The target is lipooligosaccharide biosynthesis protein lex-1, from Morganellaceae.

Target sequence: MIVFIINLKESSERRMKMQAQLDKTKLKYEFINAVNGKNLSDTELKKATHDYPNCMLTKGEIGCALSHLSIYKKMANENIEQALVLEDDAILPHNIEDIISQIKFFDKIRKPNIFLLSKIDSYIKNQNLNDNIFKVYQAIGSHAYVINVKAAKNIIKIQSPIKYESDMWRYFRYFNCANIYGHIPTLVISDDESKLNSSLEEGRAPLLKARERYRSNLKKMFKNYQYYRIRDMLLKKFYFTIKENIE

Starting minibinder: MALSDADFDLDEMERKLDELEERLRRRGRPLFDDDDSGEAERLRRNLRAAGFSEEEIALVIAAFRAMKSQ

Here is the predicted structure of the unmutated complex.
Amino acid sequence: MIVFIINLKESSERRMKMQAQLDKTKLKYEFINAVNGKNLSDTELKKATHDYPNCMLTKGEIGCALSHLSIYKKMANENIEQALVLEDDAILPHNIEDIISQIKFFDKIRKPNIFLLSKIDSYIKNQNLNDNIFKVYQAIGSHAYVINVKAAKNIIKIQSPIKYESDMWRYFRYFNCANIYGHIPTLVISDDESKLNSSLEEGRAPLLKARERYRSNLKKMFKNYQYYRIRDMLLKKFYFTIKENIE
Amino acid sequence: MALSDADFDLDEMERKLDELEERLRRRGRPLFDDDDSGEAERLRRNLRAAGFSEEEIALVIAAFRAMKSQ
Repeated sequence: MIVFIINLKESSERRMKMQAQLDKTKLKYEFINAVNGKNLSDTELKKATHDYPNCMLTKGEIGCALSHLSIYKKMANENIEQALVLEDDAILPHNIEDIISQIKFFDKIRKPNIFLLSKIDSYIKNQNLNDNIFKVYQAIGSHAYVINVKAAKNIIKIQSPIKYESDMWRYFRYFNCANIYGHIPTLVISDDESKLNSSLEEGRAPLLKARERYRSNLKKMFKNYQYYRIRDMLLKKFYFTIKENIE
Repeated sequence: MALSDADFDLDEMERKLDELEERLRRRGRPLFDDDDSGEAERLRRNLRAAGFSEEEIALVIAAFRAMKSQ
């Protein structure tokens, strides 16, 4: 399984930290130059992104989504069956190779699958693969995951042009782009400094309500909207979440 | 999925489904169970009793079977 690491060219310290972690392993890896969304012109943003600027995606969010999308296109074009995708702030556990071997055992590559190594927020009851690997209902964070080429191809269709952030796992699940799995406990954490910096645009909090309404309404333009809505109504009857208990 | 072009009131369907689940829960019954037979027919009867149209029921059953097969 090849590892792709998304890293801004100018972020040499993060690149070296990631190299130091991966050089302790036998994993083959390749750095992917991140798209800096702030360097895109308005013409480029409109071409790459659905309904820009009305979509309420920030330039940083668009750049991040384009960076992940470039990996999916590479997988499809080069027939790369599976990849571990990392952002340059990932902190790998010492047993990462054993974790990857376990995921490779469960990944039936004839089905579109994603395995999140980051924290998950909620999971679907009674659909775990083992005591630790759960089928995800909701998660946020794209700093560490395994994806197969079938899932990559499905996300390319949704994100060409870009409609959502790279870590909108709930919507990729909702549109049936992939079976999304996660691990409890969390296997890969991000650098705390990177979390502060991964708030890609200032003022994100005041826009949350309007953005969520826009994203929800965007679902109605998709073929099979009624089917996906009904499927999600049913899934809501079978999941557990800490945040769902507060809401 | 080959569904009609009929516009379903999905918000009303969700409300009715939530109410049905609550009524069944109060009686100690699940909305669904995991047996291999009769589950779809039992679900149809419960949905019909809760005022779902036959077109709405067909949509719910189709989505349920697809969810179970994944």

All structures here are computed, and each verdict rests on a predicted interface rather than a measured affinity.

The first mutant is L59→I/Q70→E. In the binder, L59 of helix 3 rests on target I230, while the terminal Q70 hydrogen-bonds to target N176 and R231. The modelled interface improves greatly, and this becomes the working design. I59 keeps the I230 contact, while E70 forms a salt bridge with R231, a hydrogen bond to target Y227 and a backbone hydrogen bond to target K111. The new charge pair is a plausible cause, though the substitutions are not separated.

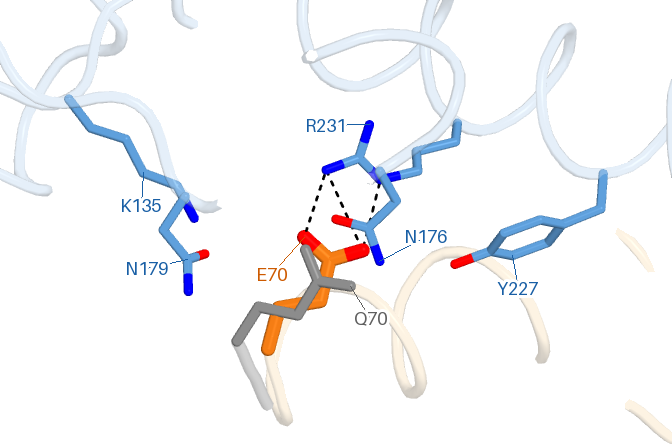
Q70→E near target Y227 and R231, with the old side chain gray, the new one orange and target residues blue. In every panel, a dashed line is a polar contact in that particular model; some don't hold up in repeat predictions, and the text doesn't count them.

I59→M changes the same helix 3 residue that lies against target I230. The prediction is essentially unchanged, and I59 stays. Methionine reaches I230 too, suggesting that this contact accepts differently shaped hydrophobic side chains.

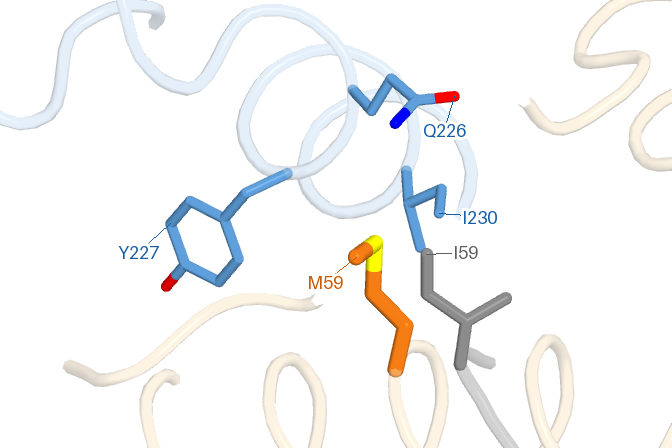
I59→M beside target Q226, Y227 and I230.

Further along helix 3, A63→I replaces an alanine that touches only target Y227. The mutant outperforms the working design in silico and takes its place. I63 packs against target Y227, I230, R231 and L234, so the larger branched side chain probably fills hydrophobic space that alanine left empty.

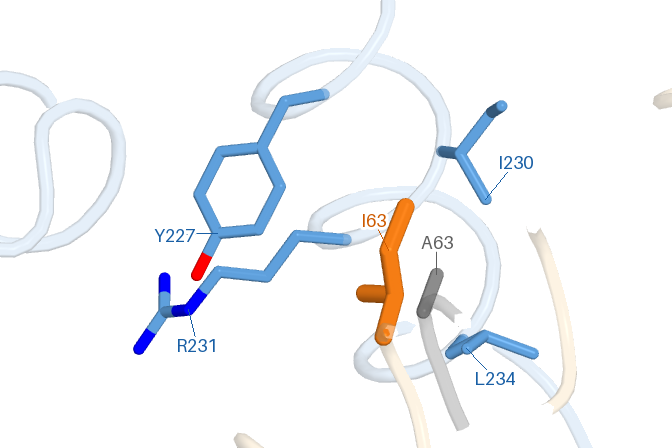
A63→I among target Y227, I230, R231 and L234.

L10→A shortens a helix 1 leucine nestled among target Y225, Q226, R229, I230 and M233. The modelled interaction gets much weaker, and the binder can no longer be placed reliably. A methyl group presumably cannot cover this patch, which marks L10 as a likely anchor.

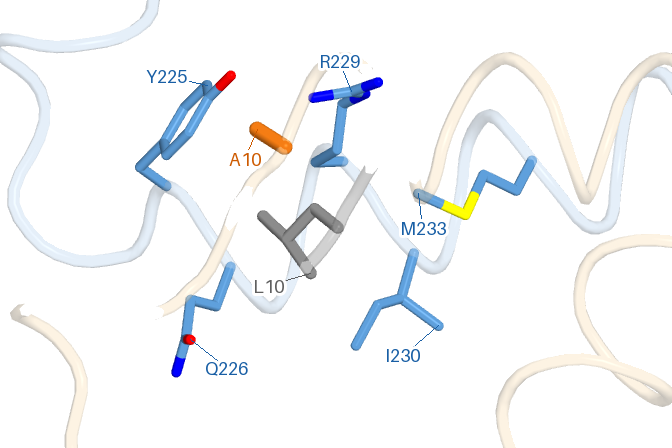
L10→A overlaid on the earlier pose, with target Y225, Q226, R229, I230 and M233.

In A6→L/L24→H, the binder's loop residue A6 makes a backbone hydrogen bond to target Q226, and L24 in helix 1 has no consistent target contact. This pair underperforms in silico. L6 retains the bond and H24 stays off the target, while binder L3 gains contacts with target Q226 and Y227 and I59 leaves I230. These changes do not clearly explain the loss or assign it to either substitution.

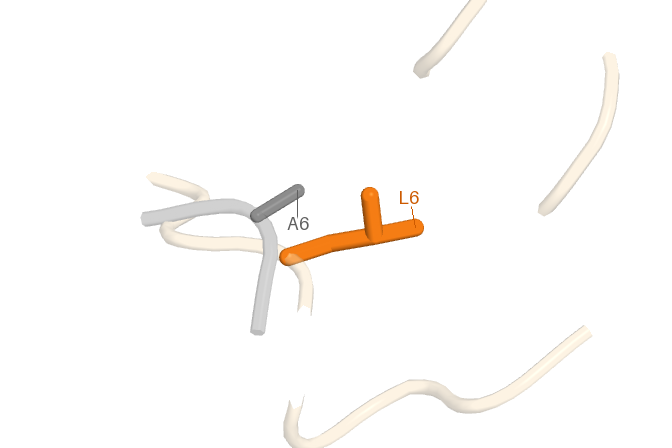
A6→L, with no target residue near enough to draw.

E14→D/L31→G alters two contact residues. Binder E14, in helix 1, forms salt bridges with target R229 and K237 and leans on M233, while L31, in a loop, packs against target F238. The modelled interface deteriorates sharply, leaving no trustworthy pose. Aspartate keeps the charge with less reach, and glycine removes a side chain entirely, so either could be responsible.

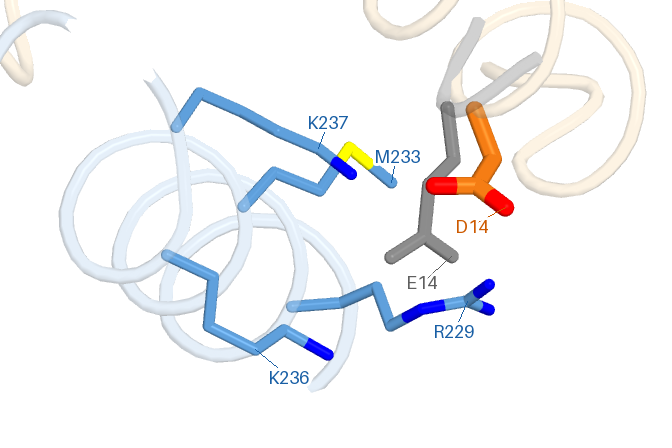
E14→D overlaid on the earlier pose, with target R229, M233, K236 and K237.

L31→G alone takes away the leucine against target F238 and leaves E14 intact. Again the modelled interaction is far weaker, with no dependable placement. Lost hydrophobic packing and a more flexible loop are both plausible reasons. Since this substitution suffices for a collapse, the previous mutant says little about aspartate at 14.

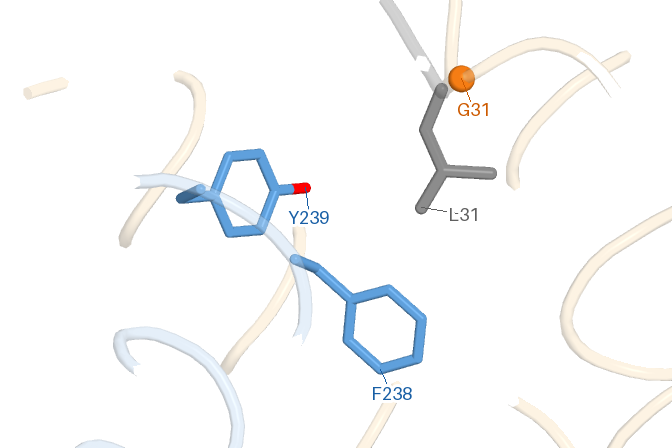
L31→G near target F238 and Y239.

E14→W/E21→Y puts aromatics in place of two helix 1 glutamates. E14 pairs with target R229 and K237, and E21 lies against target K237 and F238, hydrogen-bonding to the latter's backbone. The mutant underperforms badly in silico, and its pose is uncertain. Bulky neutral rings probably suit this basic surface poorly, although their separate effects are unknown.

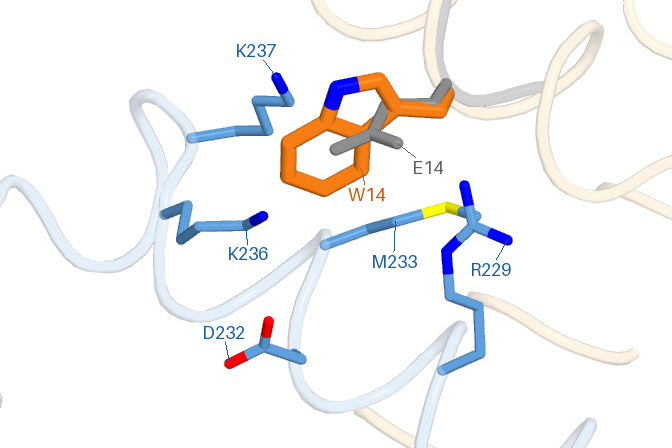
E14→W overlaid on the earlier pose, with target R229, M233, K236 and K237.

A6→S adds a hydroxyl to the loop residue whose backbone bonds to target Q226. The modelled interface holds about level, so alanine is kept. The hydrogen bond persists, as it did with leucine, which fits a contact made by the main chain.

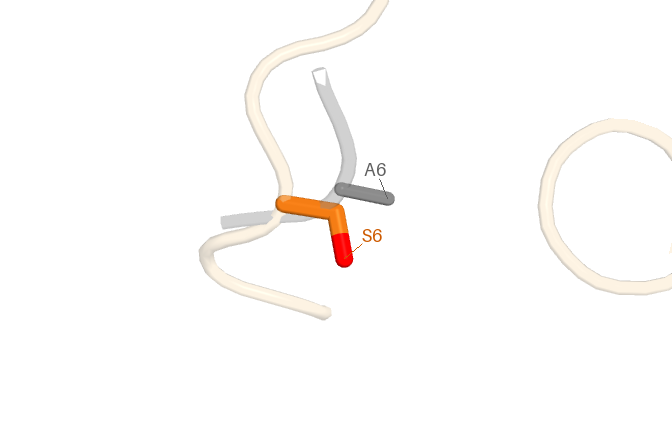
A6→S, with no target residue within drawing range.

In the same loop, F8→H replaces a phenylalanine that only grazes target Q226. Here the modelled interaction gets weaker. H8 finds no regular partner, and although binder D7 gains salt bridges with target K220 and R229, the bond from A6 to Q226 disappears. A larger, more hydrophobic ring may help hold this loop in place.

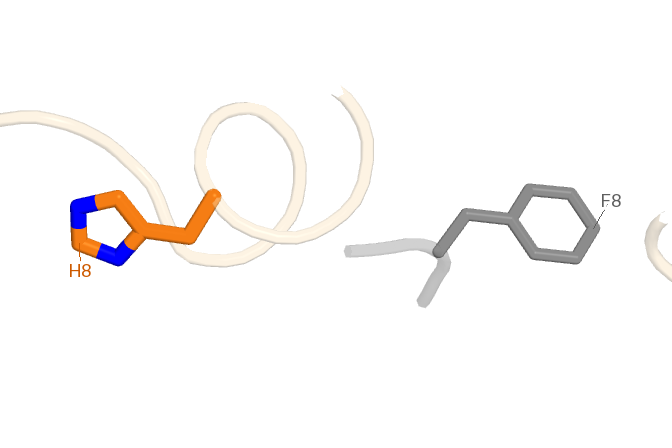
F8→H, with the old binder overlaid on the new pose and no target residue close enough to show.

L20→K/F32→I changes a helix 1 leucine that brushes target F238 and a loop phenylalanine that rests on target Y239. The modelled interface deteriorates. K20 has no stable contact, whereas I32 touches both F238 and Y239. A lysine near a basic surface or the loss of the ring could be the cost, but the pair cannot tell us which.

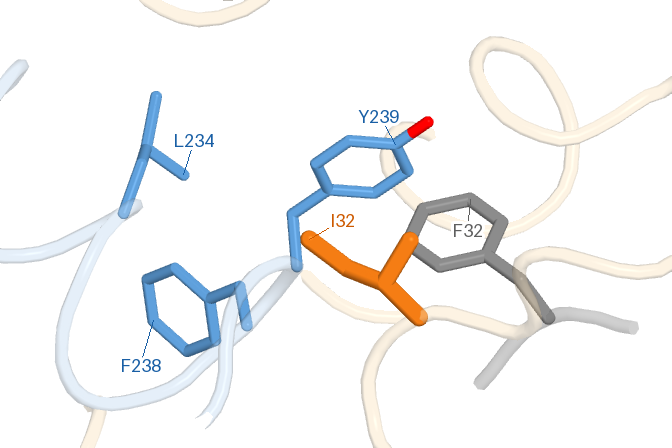
F32→I near target L234, F238 and Y239, with the old binder overlaid on the new pose.

D34→Y changes a binder loop residue with no lasting target contact. It makes little difference in silico and is not adopted. The tyrosine finds no partner either, consistent with a position outside the interface.

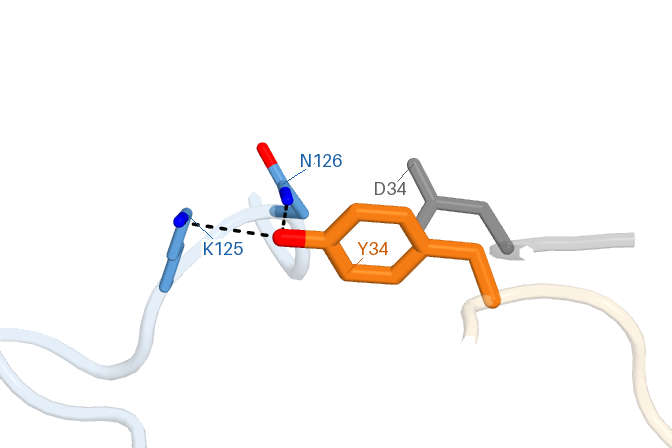
D34→Y with target K125 and N126.

F8→W/E21→M combines the binder's light contact on target Q226 with the glutamate lying against target K237 and F238. The result is on a par with the working design, which stays. W8 packs on and hydrogen-bonds to Q226, while M21 keeps K237 but loses F238. Gain and loss may cancel, or both may be minor; at least in this pairing, the charge at 21 is dispensable.

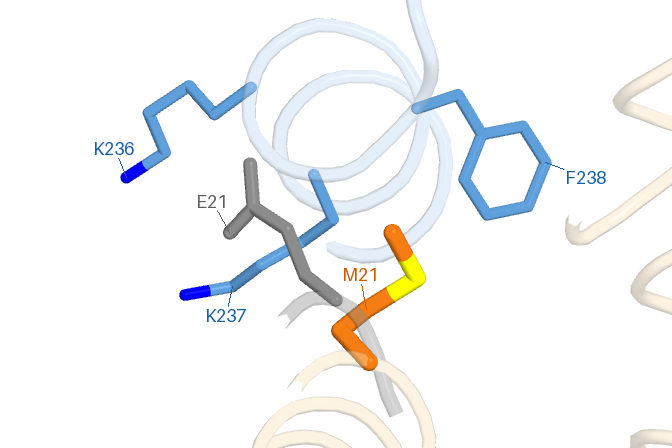
E21→M beside target K236, K237 and F238.

I63→Q puts an amide where helix 3 meets target Y227, I230, R231 and L234. The modelled interaction becomes much weaker. Q63 loses L234 and the pose shifts: binder L17 leaves target M233, and E21 and L31 leave target F238, which binder F64 now touches. Together with the gain over alanine, this suggests a site that rewards hydrophobic filling and resists a polar group.

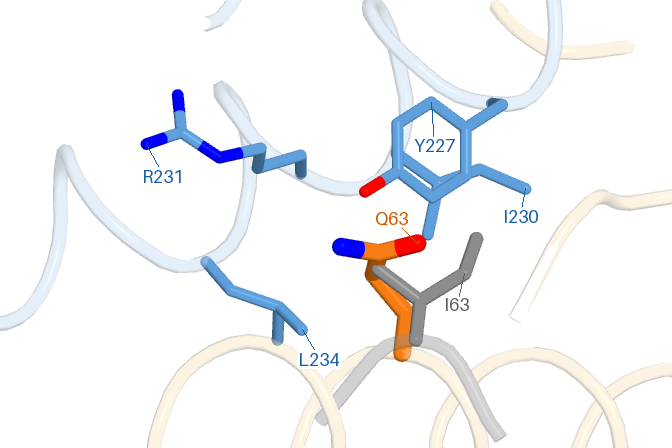
I63→Q among target Y227, I230, R231 and L234.

E14→Q neutralizes the binder glutamate that pairs with target R229 and K237, while preserving its size. The mutant underperforms by a wide margin in silico and has no reliable pose. Because the shape hardly changes, the negative charge is probably what matters, and its loss could also account for the result with tryptophan.

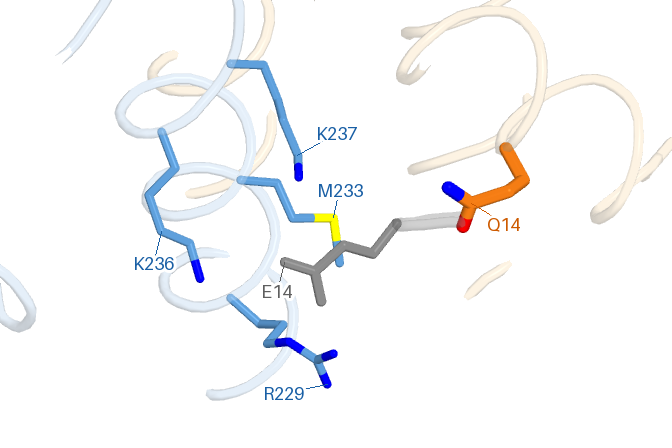
E14→Q overlaid on the earlier pose, with target R229, M233, K236 and K237.

L10→E/I63→F changes two binder residues that pack on target I230, with L10 also reaching Y225 and M233, and I63 reaching Y227 and L234. The modelled interface deteriorates severely, and no convincing pose emerges. Burying a carboxylate at 10 is likely costly, even near target R229. Phenylalanine might crowd position 63, but it is not tested alone.

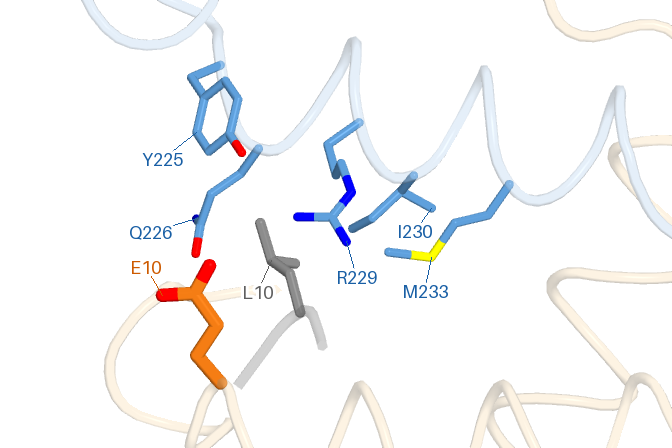
L10→E overlaid on the earlier pose, with target Y225, Q226, R229, I230 and M233.

D5→S/L43→F involves the binder's N-terminal loop and helix 2, where neither original residue touches the target consistently. The modelled interface improves, and both substitutions are carried forward. S5 remains out of contact, F43 just reaches target L234, and binder F32 now packs on L234 as well. The new ring may support the neighbouring loop, but the contacts are modest and neither substitution can be credited alone.

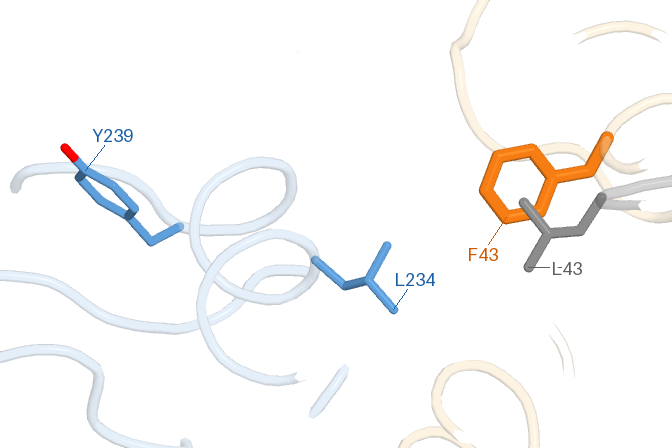
L43→F near target L234 and Y239.

That mutant is the best of the run. It carries D5→S/L43→F/L59→I/A63→I/Q70→E, far outperforms the starting design in silico, and has a confidently predicted interface.

Final sequence: MALSSADFDLDEMERKLDELEERLRRRGRPLFDDDDSGEAERFRRNLRAAGFSEEEIAIVIAIFRAMKSE

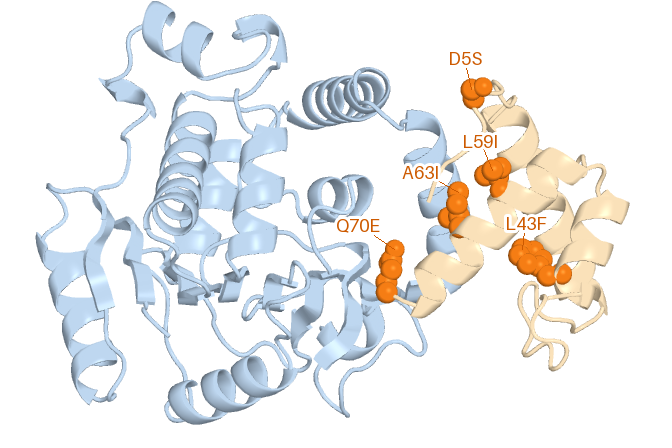
The final complex, with the target pale blue, the binder pale orange and side chains that differ from the start as orange spheres.

The predictions favor a binder that covers the target's helical surface from Y225 to F238 with hydrophobic side chains and meets its basic residues with acids. The clearest preferences are leucine at binder position 10 against target Y225 and I230, isoleucine at 63 against Y227 and I230, and leucine at 31 near K237 and F238. Glutamate at 14 appears essential, pairing with target R229 and a nearby lysine, K236 in the final model. Glutamate at 70, which ends up bridging target K135 and R231, and phenylalanine at 43 are worth keeping, though each arrived with another substitution.

Binder position 59 takes more than one hydrophobic residue, 8 seems to prefer a large aromatic, and 34 shows little preference. The predictions argue against shrinking 10 or 31, putting a polar group at 63, or removing the charge at 14.